The target was a DUF1902 domain-containing protein from Gammaproteobacteria.

Target sequence: MKKTFNLDHPKIKVPRVVDSVKHEIRKFLKKERKKPLPSDTKYWGFDCRCGQSEEAAAVVELPLLMETIDDLVANNVMTIYVEITAKAVKVEDSPR

Starting nanobody (VHH), numbered sequentially along the chain: QVQLVESGGGSAQPGGSLRLSCAVSGSTSGIGIVGWFRQAPGKQRELVARISISVGIINYADSVKGRFTISRDNGWNTVYLQSNSLKPEDSAVYYCNVLQIDKELDFSYSYWGQGTQVTVSS

All structures and binding outcomes here were computed, and none came from an assay.

The first variant combined V55A, L99S, D102E and D106M, and its engagement with the target likely faded. In the parent sequence, Val55 in CDR2 had rested against the target's Val60 and Thr68. In CDR3, Leu99 had met the target's Leu64 and Glu67, Asp106 had formed a salt bridge with its Arg33, and Asp102 had made no lasting contact. The variant could not be placed reliably. Lost nonpolar surface or the lost charge pair may have been responsible.

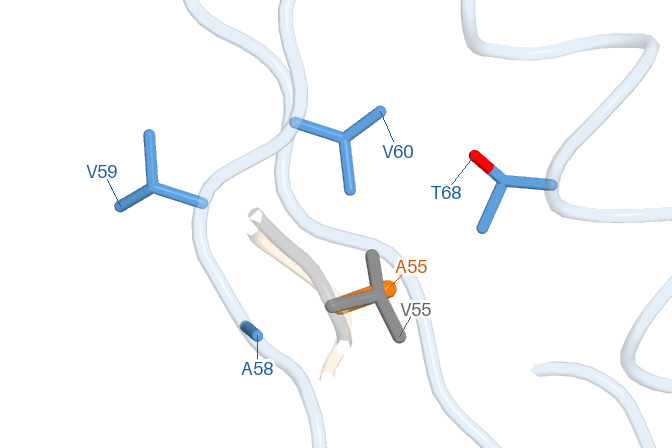
V55A near the target's Ala58, Val59, Val60 and Thr68, with the old side chain gray, the new one orange and target residues blue. These views use one predicted model apiece and draw its polar contacts as dashes; the discussion ignores those that don't recur across predictions.

Modeled next were I57N, D102S, F107M and S108Q, which together appeared to impair binding. The binder's Ile57, in CDR2, had lain against Asp71 and Leu72 on a target helix. Its Phe107 and Ser108 had only grazed the loop around the target's Pro63, and position 102 had no stable partner. No dependable complex emerged. A polar amide beside the target's leucine was a plausible cause, though not an isolated one.

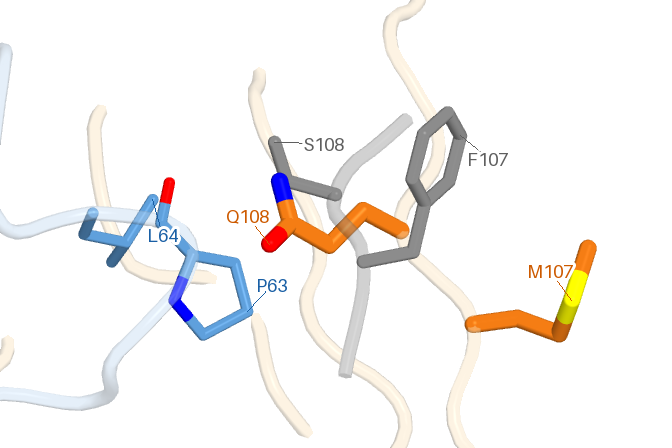
S108Q and F107M overlaid on the parent pose, beside the target's Pro63 and Leu64.

According to the prediction, I57T alone made the binder worse at holding the target. Threonine kept isoleucine's branched shape but brought a hydroxyl to the spot facing the target's Asp71 and Leu72, and the binding mode became uncertain. This suggested that the site favored a wholly nonpolar side chain.

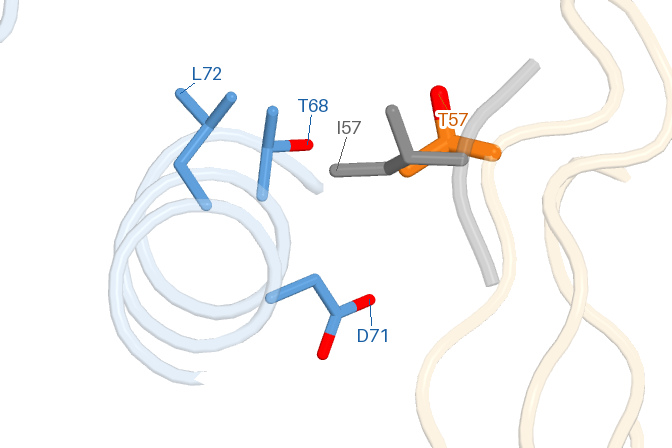
I57T overlaid on the parent pose, with the target's Thr68, Asp71 and Leu72.

For S52N, the predicted affinity was greatly improved. Ser52 in CDR2 had hardly reached the target's Thr68 and Asp71, whereas Asn52 hydrogen-bonded to both and sat against Asp71. The longer amide, able to donate and accept hydrogen bonds, probably bridged a gap that serine could not. Nearby, the binder's Ser54 settled against the target's Val60, and Ile57 reached the target's Asn75. The binder's Asn59 moved its hydrogen bond from the side chain of Asp71 to the backbone. S52N entered the parent sequence.

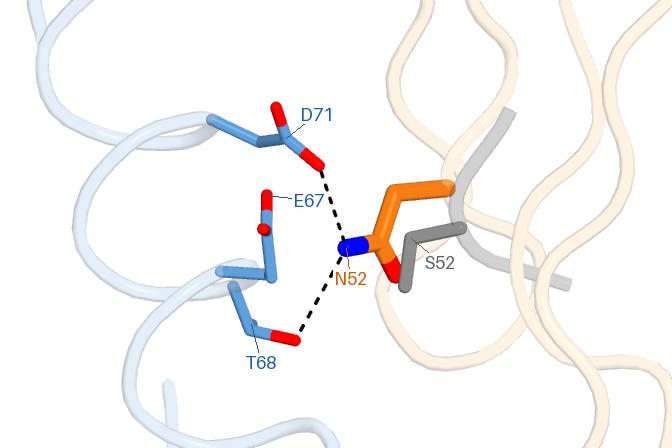
S52N with the target's Glu67, Thr68 and Asp71.

With R50N, S54V, V55T and S108M, engagement with the target likely fell sharply. Arg50 in CDR2 had formed salt bridges with the target's Glu67 and Asp71. The binder's Ser54 and Val55 had touched the target's Val60 and Thr68, respectively, while Ser108 had skimmed its Pro63 and Leu64. The variant had no credible placement. Removing a positive charge from beside an acidic helix was the obvious suspect, but any of the substitutions could have contributed.

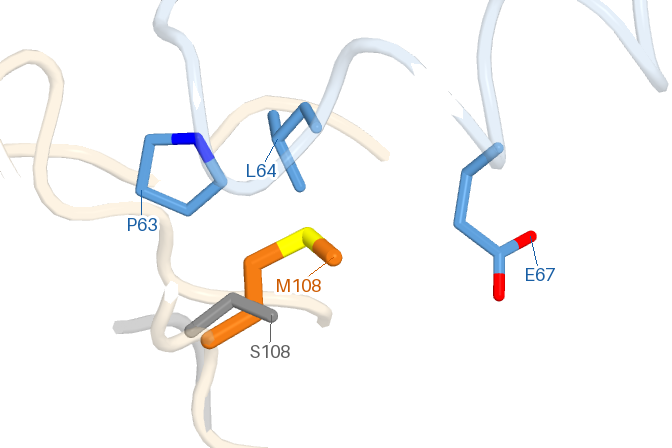
S108M overlaid on the parent pose, near the target's Pro63, Leu64 and Glu67.

R50V was then modeled by itself and appeared to impair binding severely. A short, neutral valine could not replace the arginine's salt bridges to the target's Glu67 and Asp71, and the complex was no longer well defined. Replacing this one residue was therefore enough to upset the modeled interface.

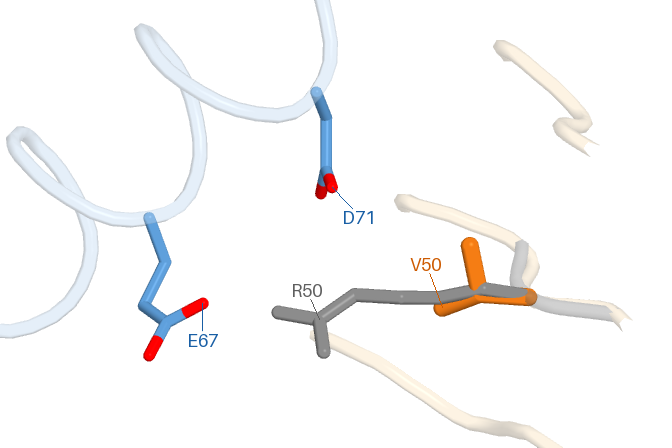
R50V overlaid on the parent pose, with the target's Glu67 and Asp71.

The prediction for I57F was a binder much worse at holding the target. Ile57 had fitted against the target's Asp71, Leu72 and Asn75, but with phenylalanine no trustworthy arrangement was found. Being hydrophobic was evidently not sufficient. The broad, rigid ring may have been too bulky for this part of the helix.

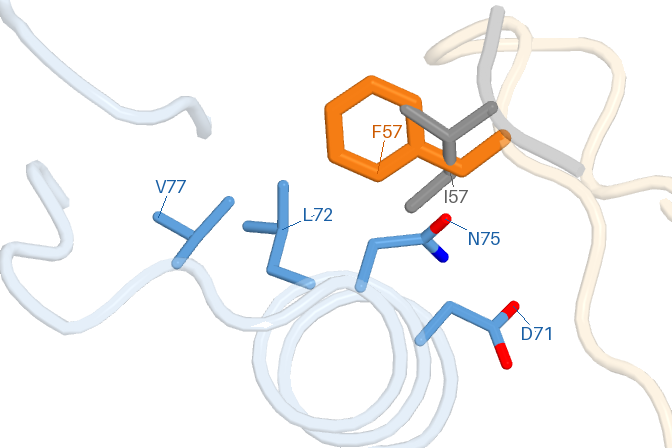
I57F among the target's Asp71, Leu72, Asn75 and Val77.

For R50T, the computed affinity was badly compromised. The salt bridges to the target's Glu67 and Asp71 were again forfeited, and the binder's position was left unresolved. Threonine's hydroxyl did no more than valine's methyl had, suggesting that the site needed arginine's charge and reach, and that polarity alone would not do.

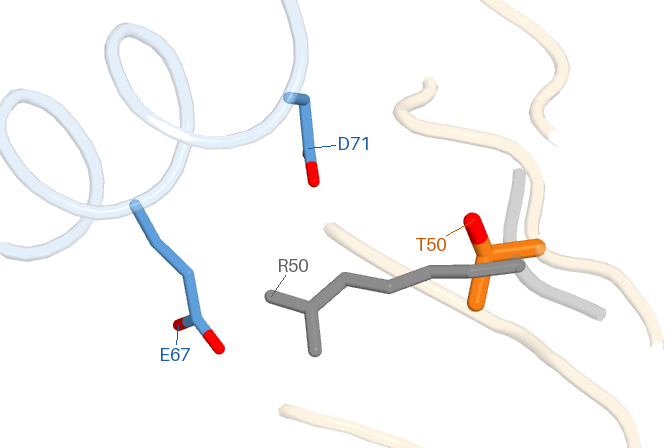
R50T facing the target's Glu67 and Asp71.

The S54Y variant's engagement with the target likely intensified. Ser54 had met only Val60 of the target, while Tyr54 spread across Val60, Glu61 and Leu64. The ring probably helped by covering a largely nonpolar stretch of loop that serine had left open. The binder's Asn52 also drew against the target's Thr68, Val55 against its Leu72 and Glu104 against its Arg96. S54Y was carried forward.

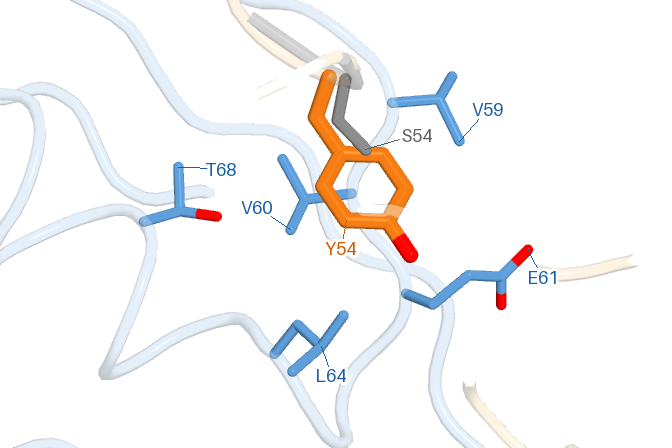
S54Y with the target's Val59, Val60, Glu61, Leu64 and Thr68.

Modeled together, I57L, I101V, E104R and F107R appeared to enhance binding. Leu57 kept the contacts with the target's Leu72 and Asn75, and Val101 in CDR3 kept those with its Glu61, Pro63 and Leu64. Glu104 had held the target's Arg96 through a salt bridge and a backbone hydrogen bond, whereas Arg104 lay against the target's Pro95. Position 107 still only brushed Pro63.

Elsewhere, the binder's Asn59 gained a hydrogen bond to Asp71, while the backbone of its Ile58 lost one to Asn75, and Arg50 and Asn52 sat less snugly on the helix. These shifts did not explain the gain, and no substitution could be credited alone. All four joined the parent sequence.

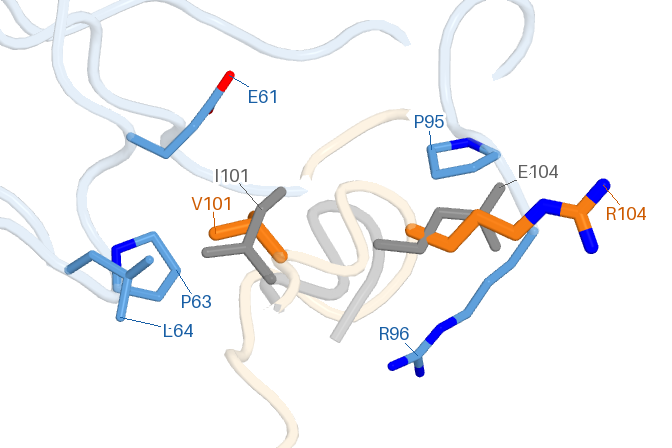
I101V and E104R with the target's Glu61, Pro63, Leu64, Pro95 and Arg96.

According to the prediction, L57V, L99I, L105A and R107Q left the binder no better or worse at holding the target. Val57 met the target's Asp71 in place of Leu72 and kept Asn75, while Ile99 stayed on the target's Leu64. Ala105 gave up a faint contact with the target's Arg96, and Gln107 remained at the edge of its Pro63. The binder's Asn59 shifted from Asp71 toward the target's Ala74 and the backbone of Asn75. Aliphatic exchanges at 57 and 99 seemed tolerable in this combination, but the parent sequence was retained.

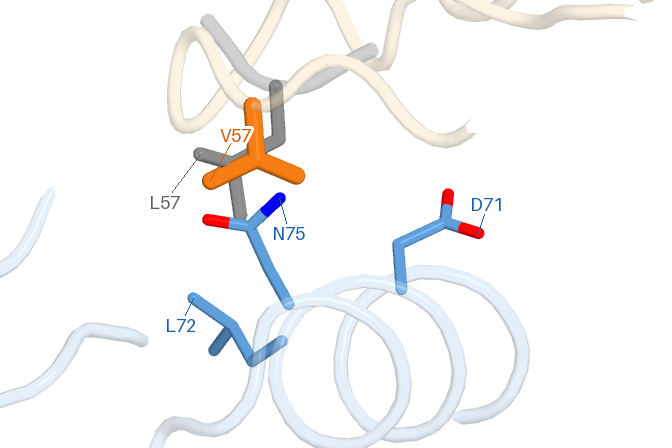
L57V beside the target's Asp71, Leu72 and Asn75.

For R50L, Y54W, R104Y and S108D together, the predicted affinity was heavily compromised. The substitutions removed Arg50's salt bridge to the target's Asp71, enlarged the ring over its Val60, Glu61 and Leu64, replaced the arginine beside its Pro95, and put a negative charge by Leu64. No convincing complex formed in the model. Given the earlier single substitutions, losing Arg50 could have sufficed, so little was learned about the others.

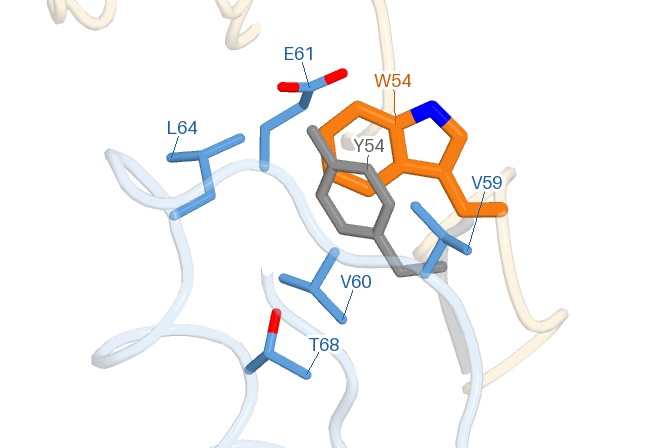
Y54W overlaid on the parent pose, with the target's Val59, Val60, Glu61, Leu64 and Thr68.

With L105A alone, engagement with the target likely remained steady. Leu105 in CDR3 had made only glancing contact with the target's Arg96, and alanine made none that persisted. The leucine apparently contributed little, and the parent sequence stayed as it was.

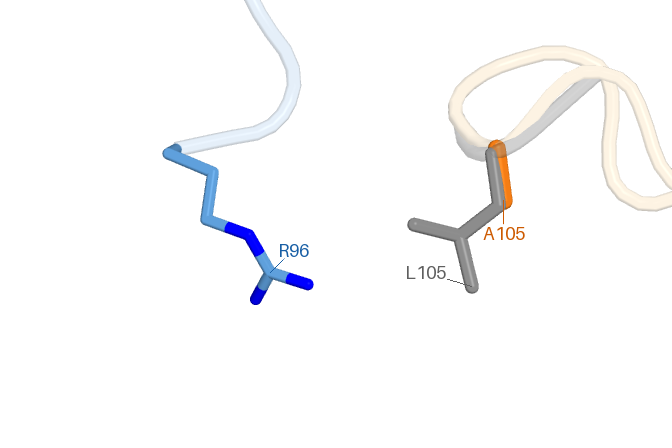
L105A near the target's Arg96.

The next substitution modeled, D106L, appeared to leave binding unaffected. By this stage the binder's Asp106 was only loosely near the target's Arg33, Leu62 and Pro63, without its original salt bridge. Leu106 leaned on the target's Tyr43 instead. Trading weak peripheral contacts for a nonpolar one seemed to bring no net benefit, and D106L was not kept.

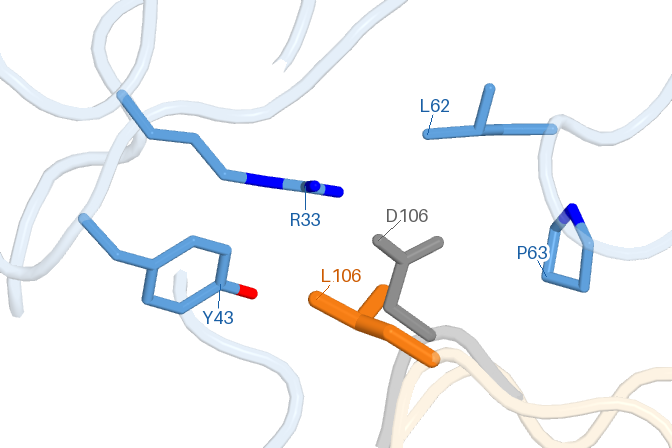
D106L with the target's Arg33, Tyr43, Leu62 and Pro63.

S108R was predicted to make the binder neither better nor worse at holding the target. Ser108 in CDR3 had rested on the target's Leu64, and arginine added contact with Pro63 and a salt bridge to Glu67. The binder's Ile58 regained its backbone hydrogen bond to the target's Asn75 as Asn59 lost its own. The cost of ordering and desolvating a long, charged side chain may have offset the new salt bridge. Ser108 was retained.

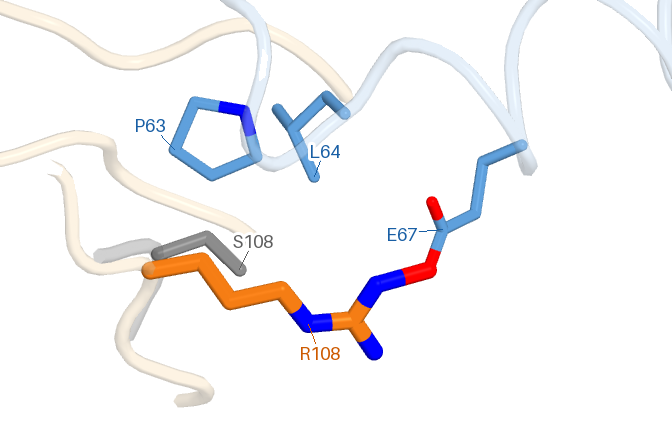
S108R with the target's Pro63, Leu64 and Glu67.

For I33R, D106N, R107E and S108A, the computed affinity was essentially unaltered. The binder's Ile33, in CDR1, had lain against the target's Glu67. Arginine there kept that contact, hydrogen-bonded to the Glu67 backbone and formed a salt bridge with Asp71. The binder's Asn106 rested on the target's Pro63, Glu107 grazed it, and Ala108 stayed on Leu64. Meanwhile, Asn59 lost its hydrogen bond to Asp71, and Ile58 recovered its backbone bond to Asn75. A further positive charge may have added little where Arg50 already paired with Asp71. None of these substitutions was adopted.

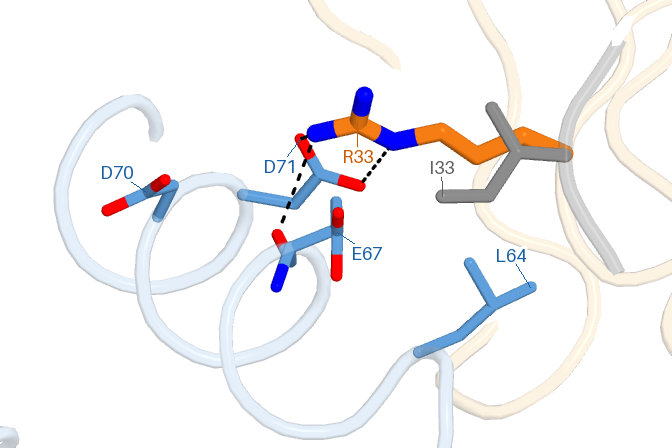
The binder's I33R near the target's Leu64, Glu67, Asp70 and Asp71.

The K103H variant's engagement with the target likely held steady. Lys103 in CDR3 had formed a salt bridge with the target's Glu61, and histidine stayed against that residue with a hydrogen bond instead. The binder's Asn59 again let go of Asp71. A polar partner for Glu61 seemed adequate without a full positive charge, though the parent sequence kept its lysine.

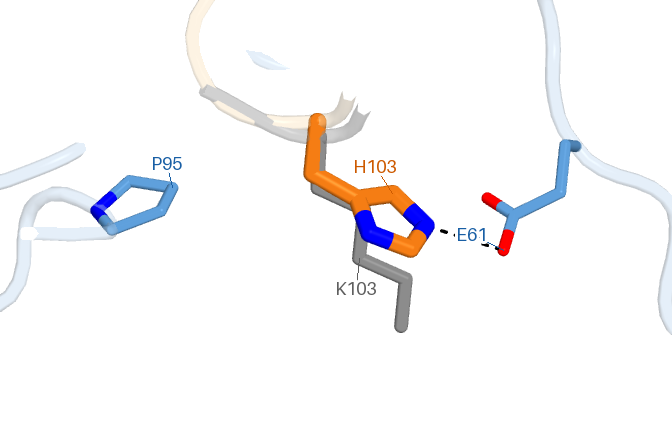
K103H with the target's Glu61 and Pro95.

When N52T, L99Q, K103R and D106E were modeled together, they appeared to impair binding greatly. In the parent sequence, Asn52 had hydrogen-bonded to the target's Thr68 and Asp71, Leu99 had covered its Leu64, Lys103 had paired with its Glu61, and Asp106 had been marginal. The variant's placement was unreliable. K103R and D106E preserved charge, so suspicion fell on the shorter side chain at 52 and the polar one at 99, although neither was tested alone.

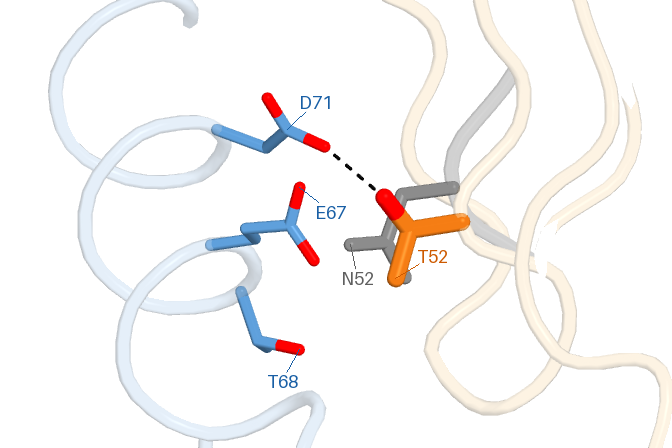
N52T with the target's Glu67, Thr68 and Asp71.

According to the prediction, R104N left the binder about as good at holding the target. Asparagine rested against the target's Pro95 as arginine had, suggesting that this contact near the target's C-terminus needed neither length nor positive charge. The parent sequence was unchanged.

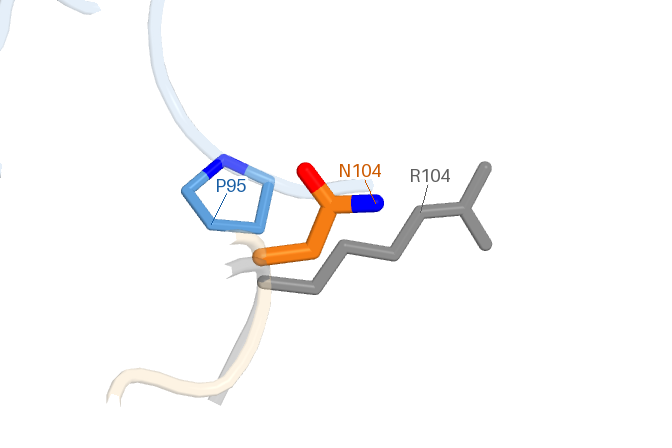
R104N beside the target's Pro95.

The best design overall carried S52N, S54Y, I57L, I101V, E104R and F107R. It was predicted to bind far better than the starting nanobody, with a confidently modeled interface.

Final sequence: QVQLVESGGGSAQPGGSLRLSCAVSGSTSGIGIVGWFRQAPGKQRELVARINIYVGLINYADSVKGRFTISRDNGWNTVYLQSNSLKPEDSAVYYCNVLQVDKRLDRSYSYWGQGTQVTVSS

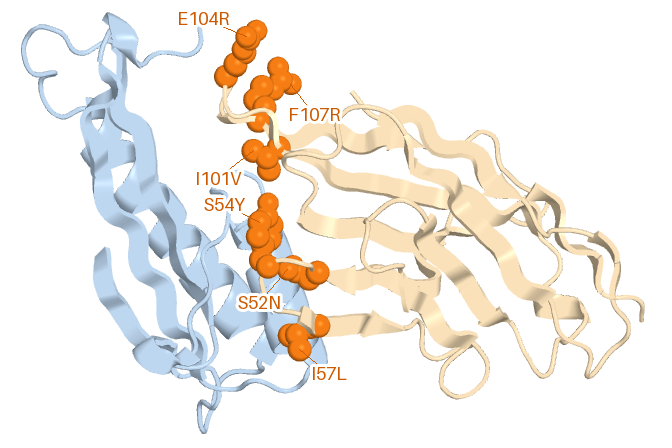
The whole final complex, with the target pale blue, the binder pale orange and the side chains that differ from the start as orange spheres.

Against the target's acidic helix, the predictions favored long-reaching charge and well-placed hydrogen bonds from CDR2. The binder needed arginine at 50, paired with Asp71, since every variant lacking it fared much worse. Asparagine at 52, bonded to Thr68 and Asp71, gave the largest gain. The binder's Asn59 also bonded to Asp71 and Asn75, and its Val55 and Ile33 rested on Thr68 and Glu67, respectively. Position 57, beside the target's Leu72 and Asn75, suited an aliphatic residue such as leucine, isoleucine or valine.

Over the target's loop from Val60 to Leu64, the predictions favored nonpolar cover, with tyrosine at binder position 54 and aliphatic residues at 99 and 101. Lysine or histidine at 103 served as a partner for the target's Glu61. Binder positions 104 to 108 tolerated varied side chains, and extra salt bridges from 108 or, in combination, from 33 brought no computed gain.

The predictions argued most clearly against replacing the binder's Arg50 and against threonine or phenylalanine at 57. Asparagine at 57, polar residues at 99, and alanine or threonine at 55 were also suspect, as was threonine at 52, although these were seen only alongside other substitutions.